# A minibinder for bacteriohemerythrin

Our target was bacteriohemerythrin from a Bacteroidales bacterium.

Target sequence: MGIVDWNNNFSVAVDSIDNDHKQLISIINQLFNAMTKGEGAKVLSPLVDELYKYTIYHFNREETYFRMTNYPNALQHNQEHAMFIQKVNEFKAKVSSGKLDFSPDMLNFLRDWLLHHITNVDAMYAEHFKKYGIK

Starting binder: SDEEIKELIEQILRSFDKALELMEEYEEAKEEGSPEAEDIQFMIQVYIVIIMAMLIMLPSLIFQKAQQ

Predicted starting complex, target first:
Amino acid sequence: MGIVDWNNNFSVAVDSIDNDHKQLISIINQLFNAMTKGEGAKVLSPLVDELYKYTIYHFNREETYFRMTNYPNALQHNQEHAMFIQKVNEFKAKVSSGKLDFSPDMLNFLRDWLLHHITNVDAMYAEHFKKYGIK
Amino acid sequence: SDEEIKELIEQILRSFDKALELMEEYEEAKEEGSPEAEDIQFMIQVYIVIIMAMLIMLPSLIFQKAQQ
């Protein structure tokens, strides 16, 4: 039982990318399972390490496909990937040290990243982001 | 499909909402010296990981949809 179940609609019809998505969903579900068992931060650090590794694997695969298809915005996407990897690594370091900073900067980054990637989706999502109080 | 992308975005937004709720609860628990503050801190960390994982999946799903 998990928050996100795999289903074929998360498929992009590229087996290696679909396998990356299944691994990311597995990390999500393991965290929920650990939370219900009260197993604490000891479980979190190894799963954040896996998230970091799969973030890199996944973005490298996407960059390969962008090159193979001559995707015109490949360079911009590579820069966005690098910034995201940096944020995951910063979070990983804070989890390992036991000193978490819940600064608005992390949520602002994640919100801006989401908004950037849903530009063709209903403007209703932009209005929804105002609720996060991070302007 | 469009519905599944919207469902993923909605799950991301709900996770943001939950993380913000927990941050407010954390500040209250920390001010009071409550032992619950550590549990709340862990839950915030879990939701941040969940958001990150879902955001990693999103662009490839949107890109695939645009190719249709």

However plausible they look, all the structures and binding effects here were computed, not measured.

## Contacts along the binder's two helices

In trial 1, F16M and M57Q in the binder were predicted to leave binding about as it was. Met16 lost the target's Leu107 and Tyr132, Gln57 gained a hydrogen bond to target Tyr54, and the pose shifted. Perhaps gains and losses cancelled. The starting design remained the template, meaning our best design so far.

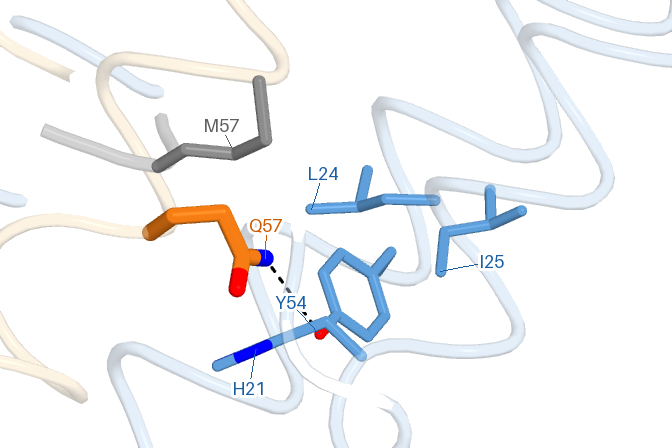
M57Q, with the old side chain in gray, the new one in orange, and target His21, Leu24, Ile25 and Tyr54 in blue. Each close-up shows one of several predicted models, with close polar atoms joined by dashes; only those that persist from model to model count as bonds in the text.

For the binder in complex with the target, M23L in trial 2 was a predicted affinity-enhancing change, and it entered the template. Leucine kept target Phe102 but let go of Leu107, which binder Ala19 now reached, while binder Gln41 hydrogen-bonded to the backbone of target Asp101. The shorter side chain may have let its neighbours settle closer.

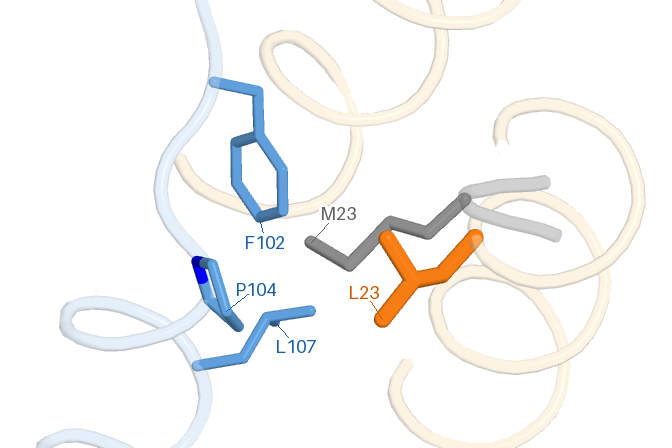
M23L beside target Phe102, Pro104 and Leu107.

In trial 3, the computed effect of L8V, E38N and M57L on binding, judged against the template, was a reduction. Each substitution gave something up on the target: Val8 lost Phe10, Asn38 lost Leu100, and Leu57 lost Leu24 and Ile25. Thinner packing was a likely cause, and none was kept.

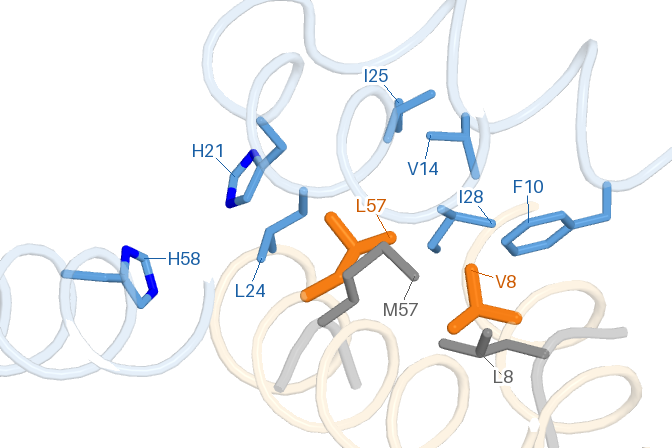
M57L and L8V among target Phe10, Val14, His21, Leu24 and Ile25.

## Helix 2 and the target's aromatic residues

E4S, I51L and L55F, in trial 4, were predicted to weaken binding greatly and were discarded. Here the contacts offered little explanation. Ser4 gained interactions, Leu51 kept target Leu110, and Phe55 met the same target residues as leucine had: Phe84, Leu110, Trp113 and Leu114.

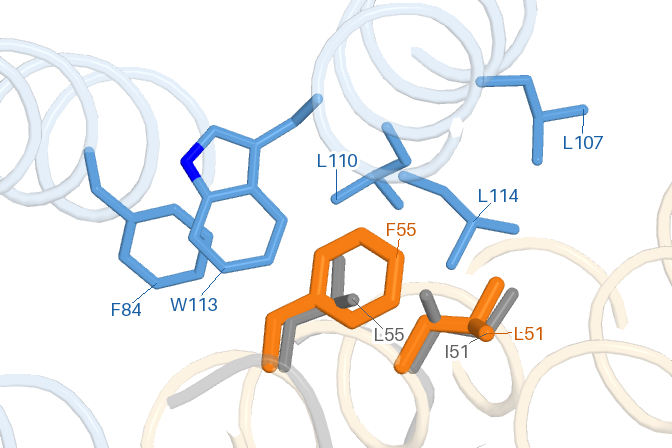
L55F and I51L with target Phe84, Leu110, Trp113 and Leu114.

Trial 5, the variant with L20E, Q45A and P59D, enhanced the modelled affinity. Where Leu20 had lacked a stable partner, glutamate formed a salt bridge with target Arg111. Little Ala45 sat against target Phe91, Leu100 and Phe102. And where Pro59 had simply rested on target His117, aspartate hydrogen-bonded to both that histidine and His58, despite the nearby negative charge of target Glu62. Any of these could have helped, and all three went forward.

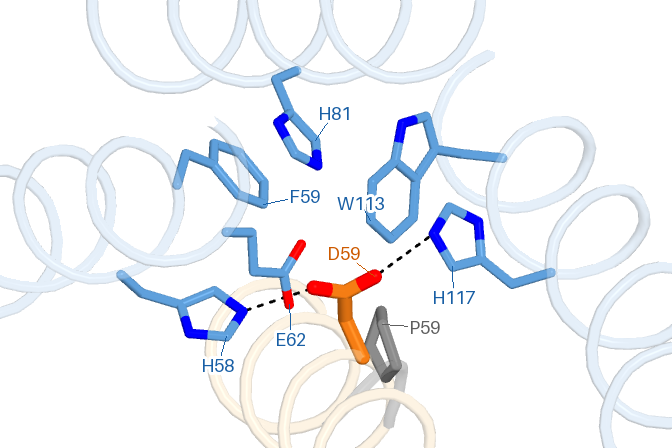
P59D near target His58, Glu62 and His117.

The expected effect of Q41V, M54Y and L55W in trial 6 was a reduction in binding, so the template stood. Val41 lost glutamine's hydrogen bond to the backbone of target Leu100, while Tyr54 added target Phe10. Trp55 left the target's Leu110 and Trp113 for Phe59, His117 and Ile118, suggesting that the large ring could not sit where leucine had.

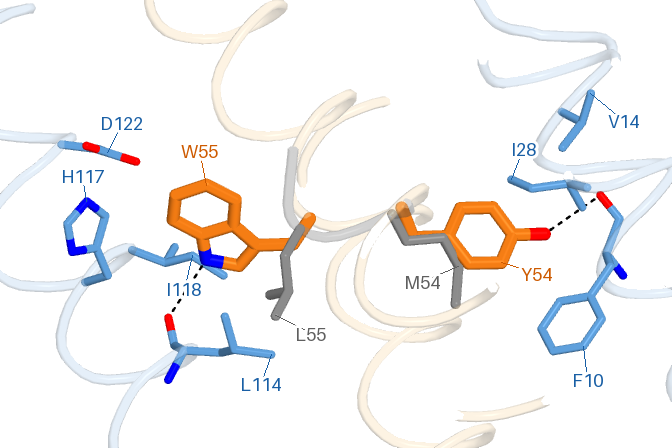
L55W and M54Y with target Phe10, Ile28, Leu114, His117 and Ile118.

In trial 7, I5M, Q41I and I62L left predicted binding essentially unchanged and were not retained. They added hydrophobic contact with target Tyr125, Phe102 and Ile118, respectively. But Ile41 also gave up that hydrogen bond to Leu100, which may have offset the gains.

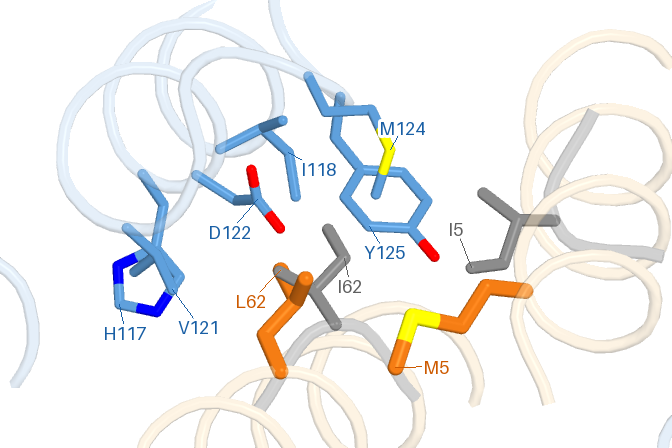
I62L and I5M beside target Ile118, Val121 and Tyr125.

The trial 8 variant, with Q41H, A45F and I56W, sharply reduced the computed affinity and was set aside. His41 and Phe45 kept their predecessors' partners. Trp56, however, abandoned the target's Thr55, Phe59 and Phe84 and reached toward Asp20, His21 and Leu24. Tryptophan was plausibly too large for isoleucine's niche, though the extra bulk of Phe45 could also have mattered.

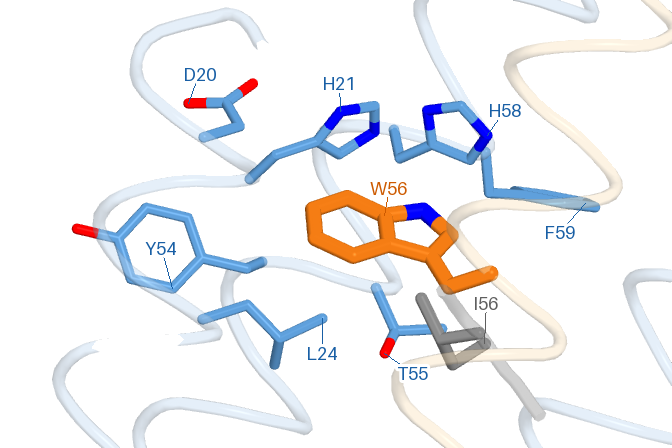
I56W among target Asp20, His21, Tyr54, Thr55, His58 and Phe59.

For L55Y and I56Q in trial 9, the predicted effect on binding was a reduction, and neither stayed. Tyr55 gained a hydrogen bond to target His117 but lost Leu110; Gln56 lost target His58 and Phe84. Burying polar groups costs them their contact with water, and the new bond may not have repaid that cost.

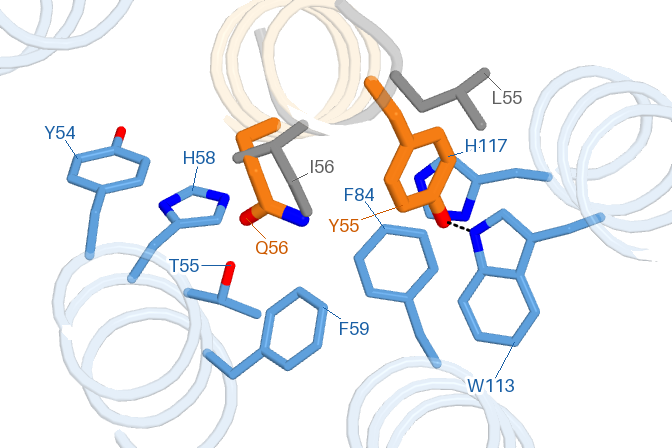
I56Q and L55Y with target His58, Phe59, Phe84, Trp113 and His117.

## The binder's C-terminal end and the surface around target Arg111

K65I, in trial 10, was predicted to leave binding much as it was, and the template held. Lys65 had hydrogen-bonded through its backbone to target His128, whereas isoleucine found no lasting partner. That bond was apparently dispensable.

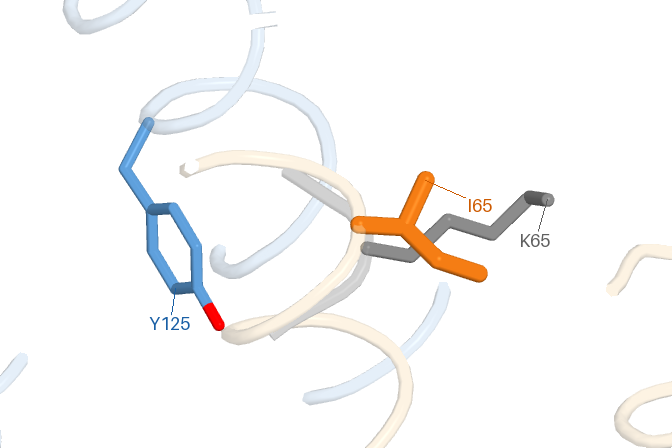
K65I shown with target Tyr125.

In trial 11, F16I was an affinity-enhancing change in the model, and it was carried forward. Isoleucine kept target Arg111 but withdrew from Leu107 and Leu110. So why a gain? Around it, binder Asp17 formed a salt bridge with Arg111, and binder Leu13 and Glu20 reached target Leu114 and Leu107. Removing the ring may have let helix 1 seat better.

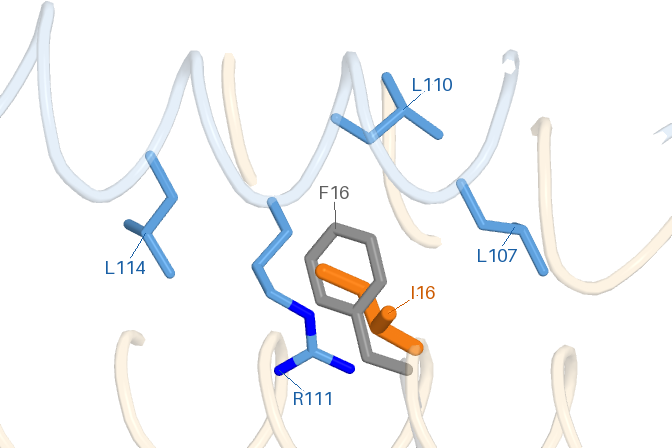
F16I facing target Leu107, Leu110, Arg111 and Leu114.

Judged against that template, the computed effect of Q67L in trial 12 was neutral. Leucine exchanged a hydrogen bond to target Tyr65 for contact with target Phe129, seemingly an even trade. The glutamine stayed.

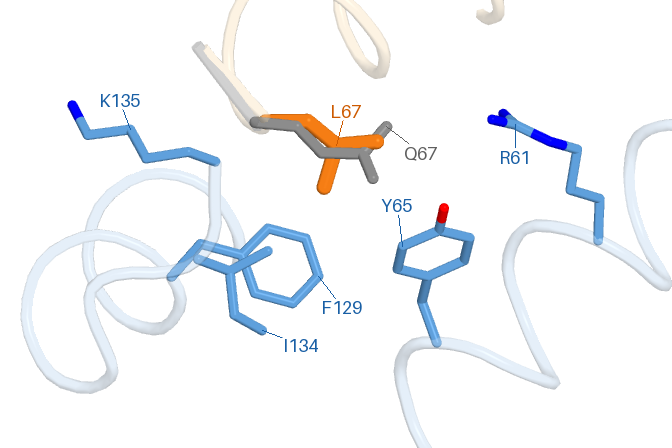
Q67L near target Tyr65, Phe129 and Ile134.

I16L and Q41S, in trial 13, were predicted to strengthen binding, and both joined the template. Leu16 leaned on target Arg111 just as isoleucine had. Ser41 preserved the hydrogen bond to the backbone of target Leu100 and added Phe102, while binder Tyr26 gained a hydrogen bond to target Asp101. A short polar side chain may have drawn this target loop closer, but neither substitution was tested alone.

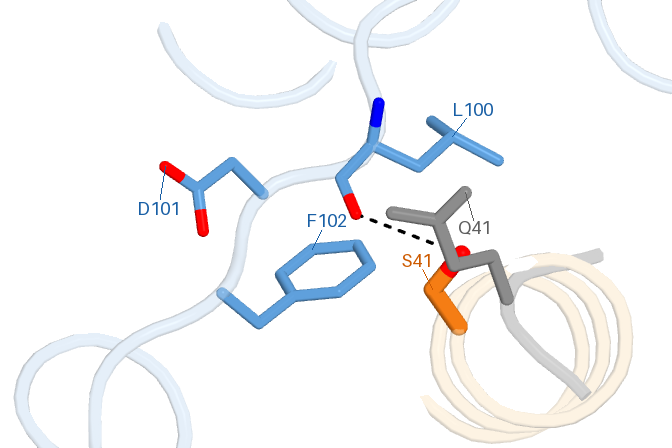
Q41S beside target Leu100, Asp101 and Phe102.

## The edges and the middle of the interface

The trial 14 variant, E7V with A66L, was predicted to be affinity-neutral and was not adopted. Glu7 had only grazed target Ala13, and Ala66 had lain against target Tyr125 and Phe129. Neither replacement held a consistent contact, so those interactions probably contributed little.

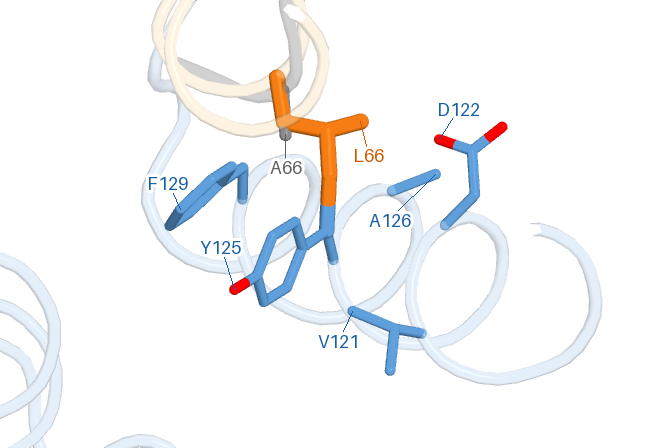
A66L with target Asp122, Tyr125 and Phe129.

In trial 15, the modelled effect of D17W on binding was neutral, leaving the template alone. Tryptophan lost the salt bridge to target Arg111 and established nothing in its place. That bridge was evidently not essential, perhaps because binder Glu20 also paired with the arginine.

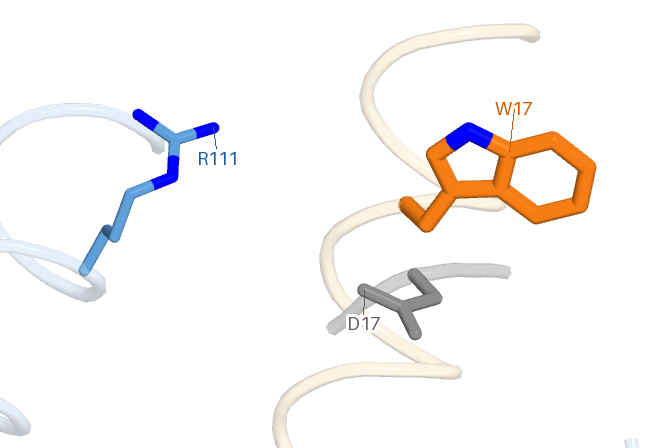
D17W shown with target Arg111.

E7D, in trial 16, left the expected binding about the same and was not kept. Aspartate preserved the charge but lost the faint contact with target Ala13, again suggesting a peripheral position.

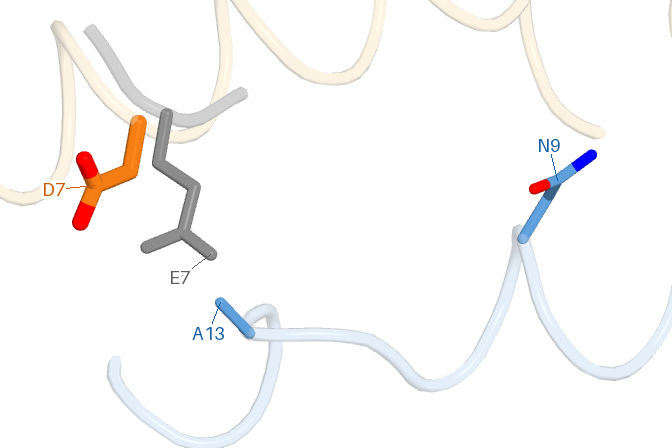
E7D near target Asn9 and Ala13.

In trial 17, I48R with I50F was predicted to be a strongly affinity-reducing change and was rejected. Ile48 had nestled among target Phe91, Phe102, Met106 and Leu107, and Ile50 against target Trp6, Leu31 and Phe32. The variant could not be placed reliably, so its contacts were unknown. A buried charge, an oversized ring, or both may have disrupted the fit.

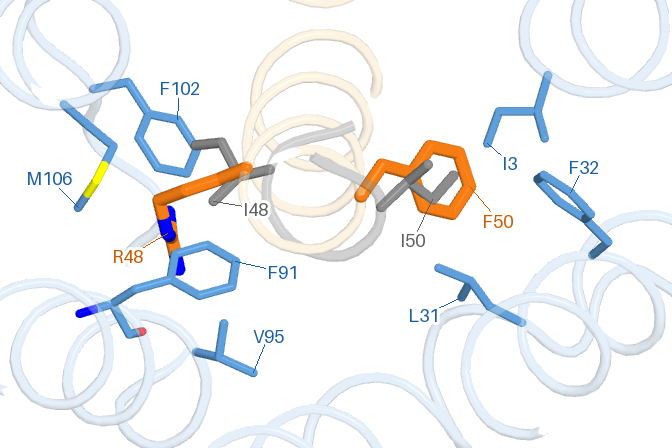
I50F and I48R laid onto the earlier design's pose, with target Leu31, Phe32, Phe91, Phe102 and Met106.

## What this target wants from a binder

The best design came from trial 13 and was predicted to bind far better than the start. It carried F16L, L20E, M23L, Q41S, Q45A and P59D.

Final binder: SDEEIKELIEQILRSLDKAEELLEEYEEAKEEGSPEAEDISFMIAVYIVIIMAMLIMLDSLIFQKAQQ

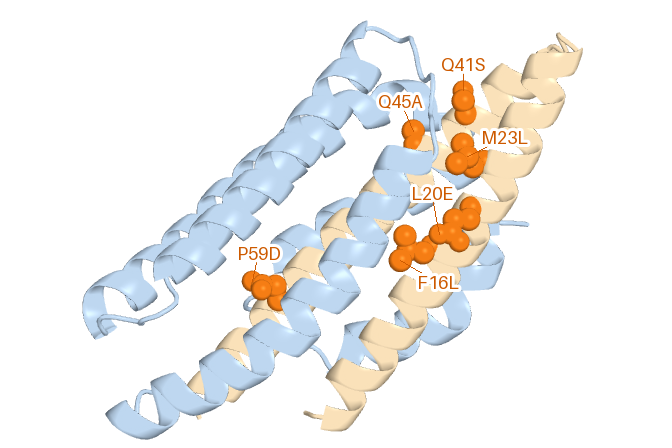
The whole final complex, with the target in pale blue, the binder in pale orange, and side chains that differ from the start as orange spheres.

So what did the predictions favor? At the centre, they favored a hydrophobic, largely aliphatic face on helix 2. Binder Ile48, Ile50, Met52, Leu55 and Ile56 met a target surface rich in leucines and aromatic rings. Every variant with an aromatic at binder position 50, 55 or 56, glutamine at 56, or arginine at 48 fared worse. These looked like substitutions to avoid, although each was tested alongside others.

Around that core, the predictions favored modest side chains on the binder: leucine or isoleucine at 16, leucine at 23 and alanine at 45. They also favored polar groups with matching partners: Glu20 for target Arg111, Ser41 for the backbone of target Leu100, and Asp59 for target His58 and His117. Among those gains, only M23L and F16I were isolated. Binder positions 7, 17 and 65 to 67 tolerated the substitutions tried, with little change in predicted binding.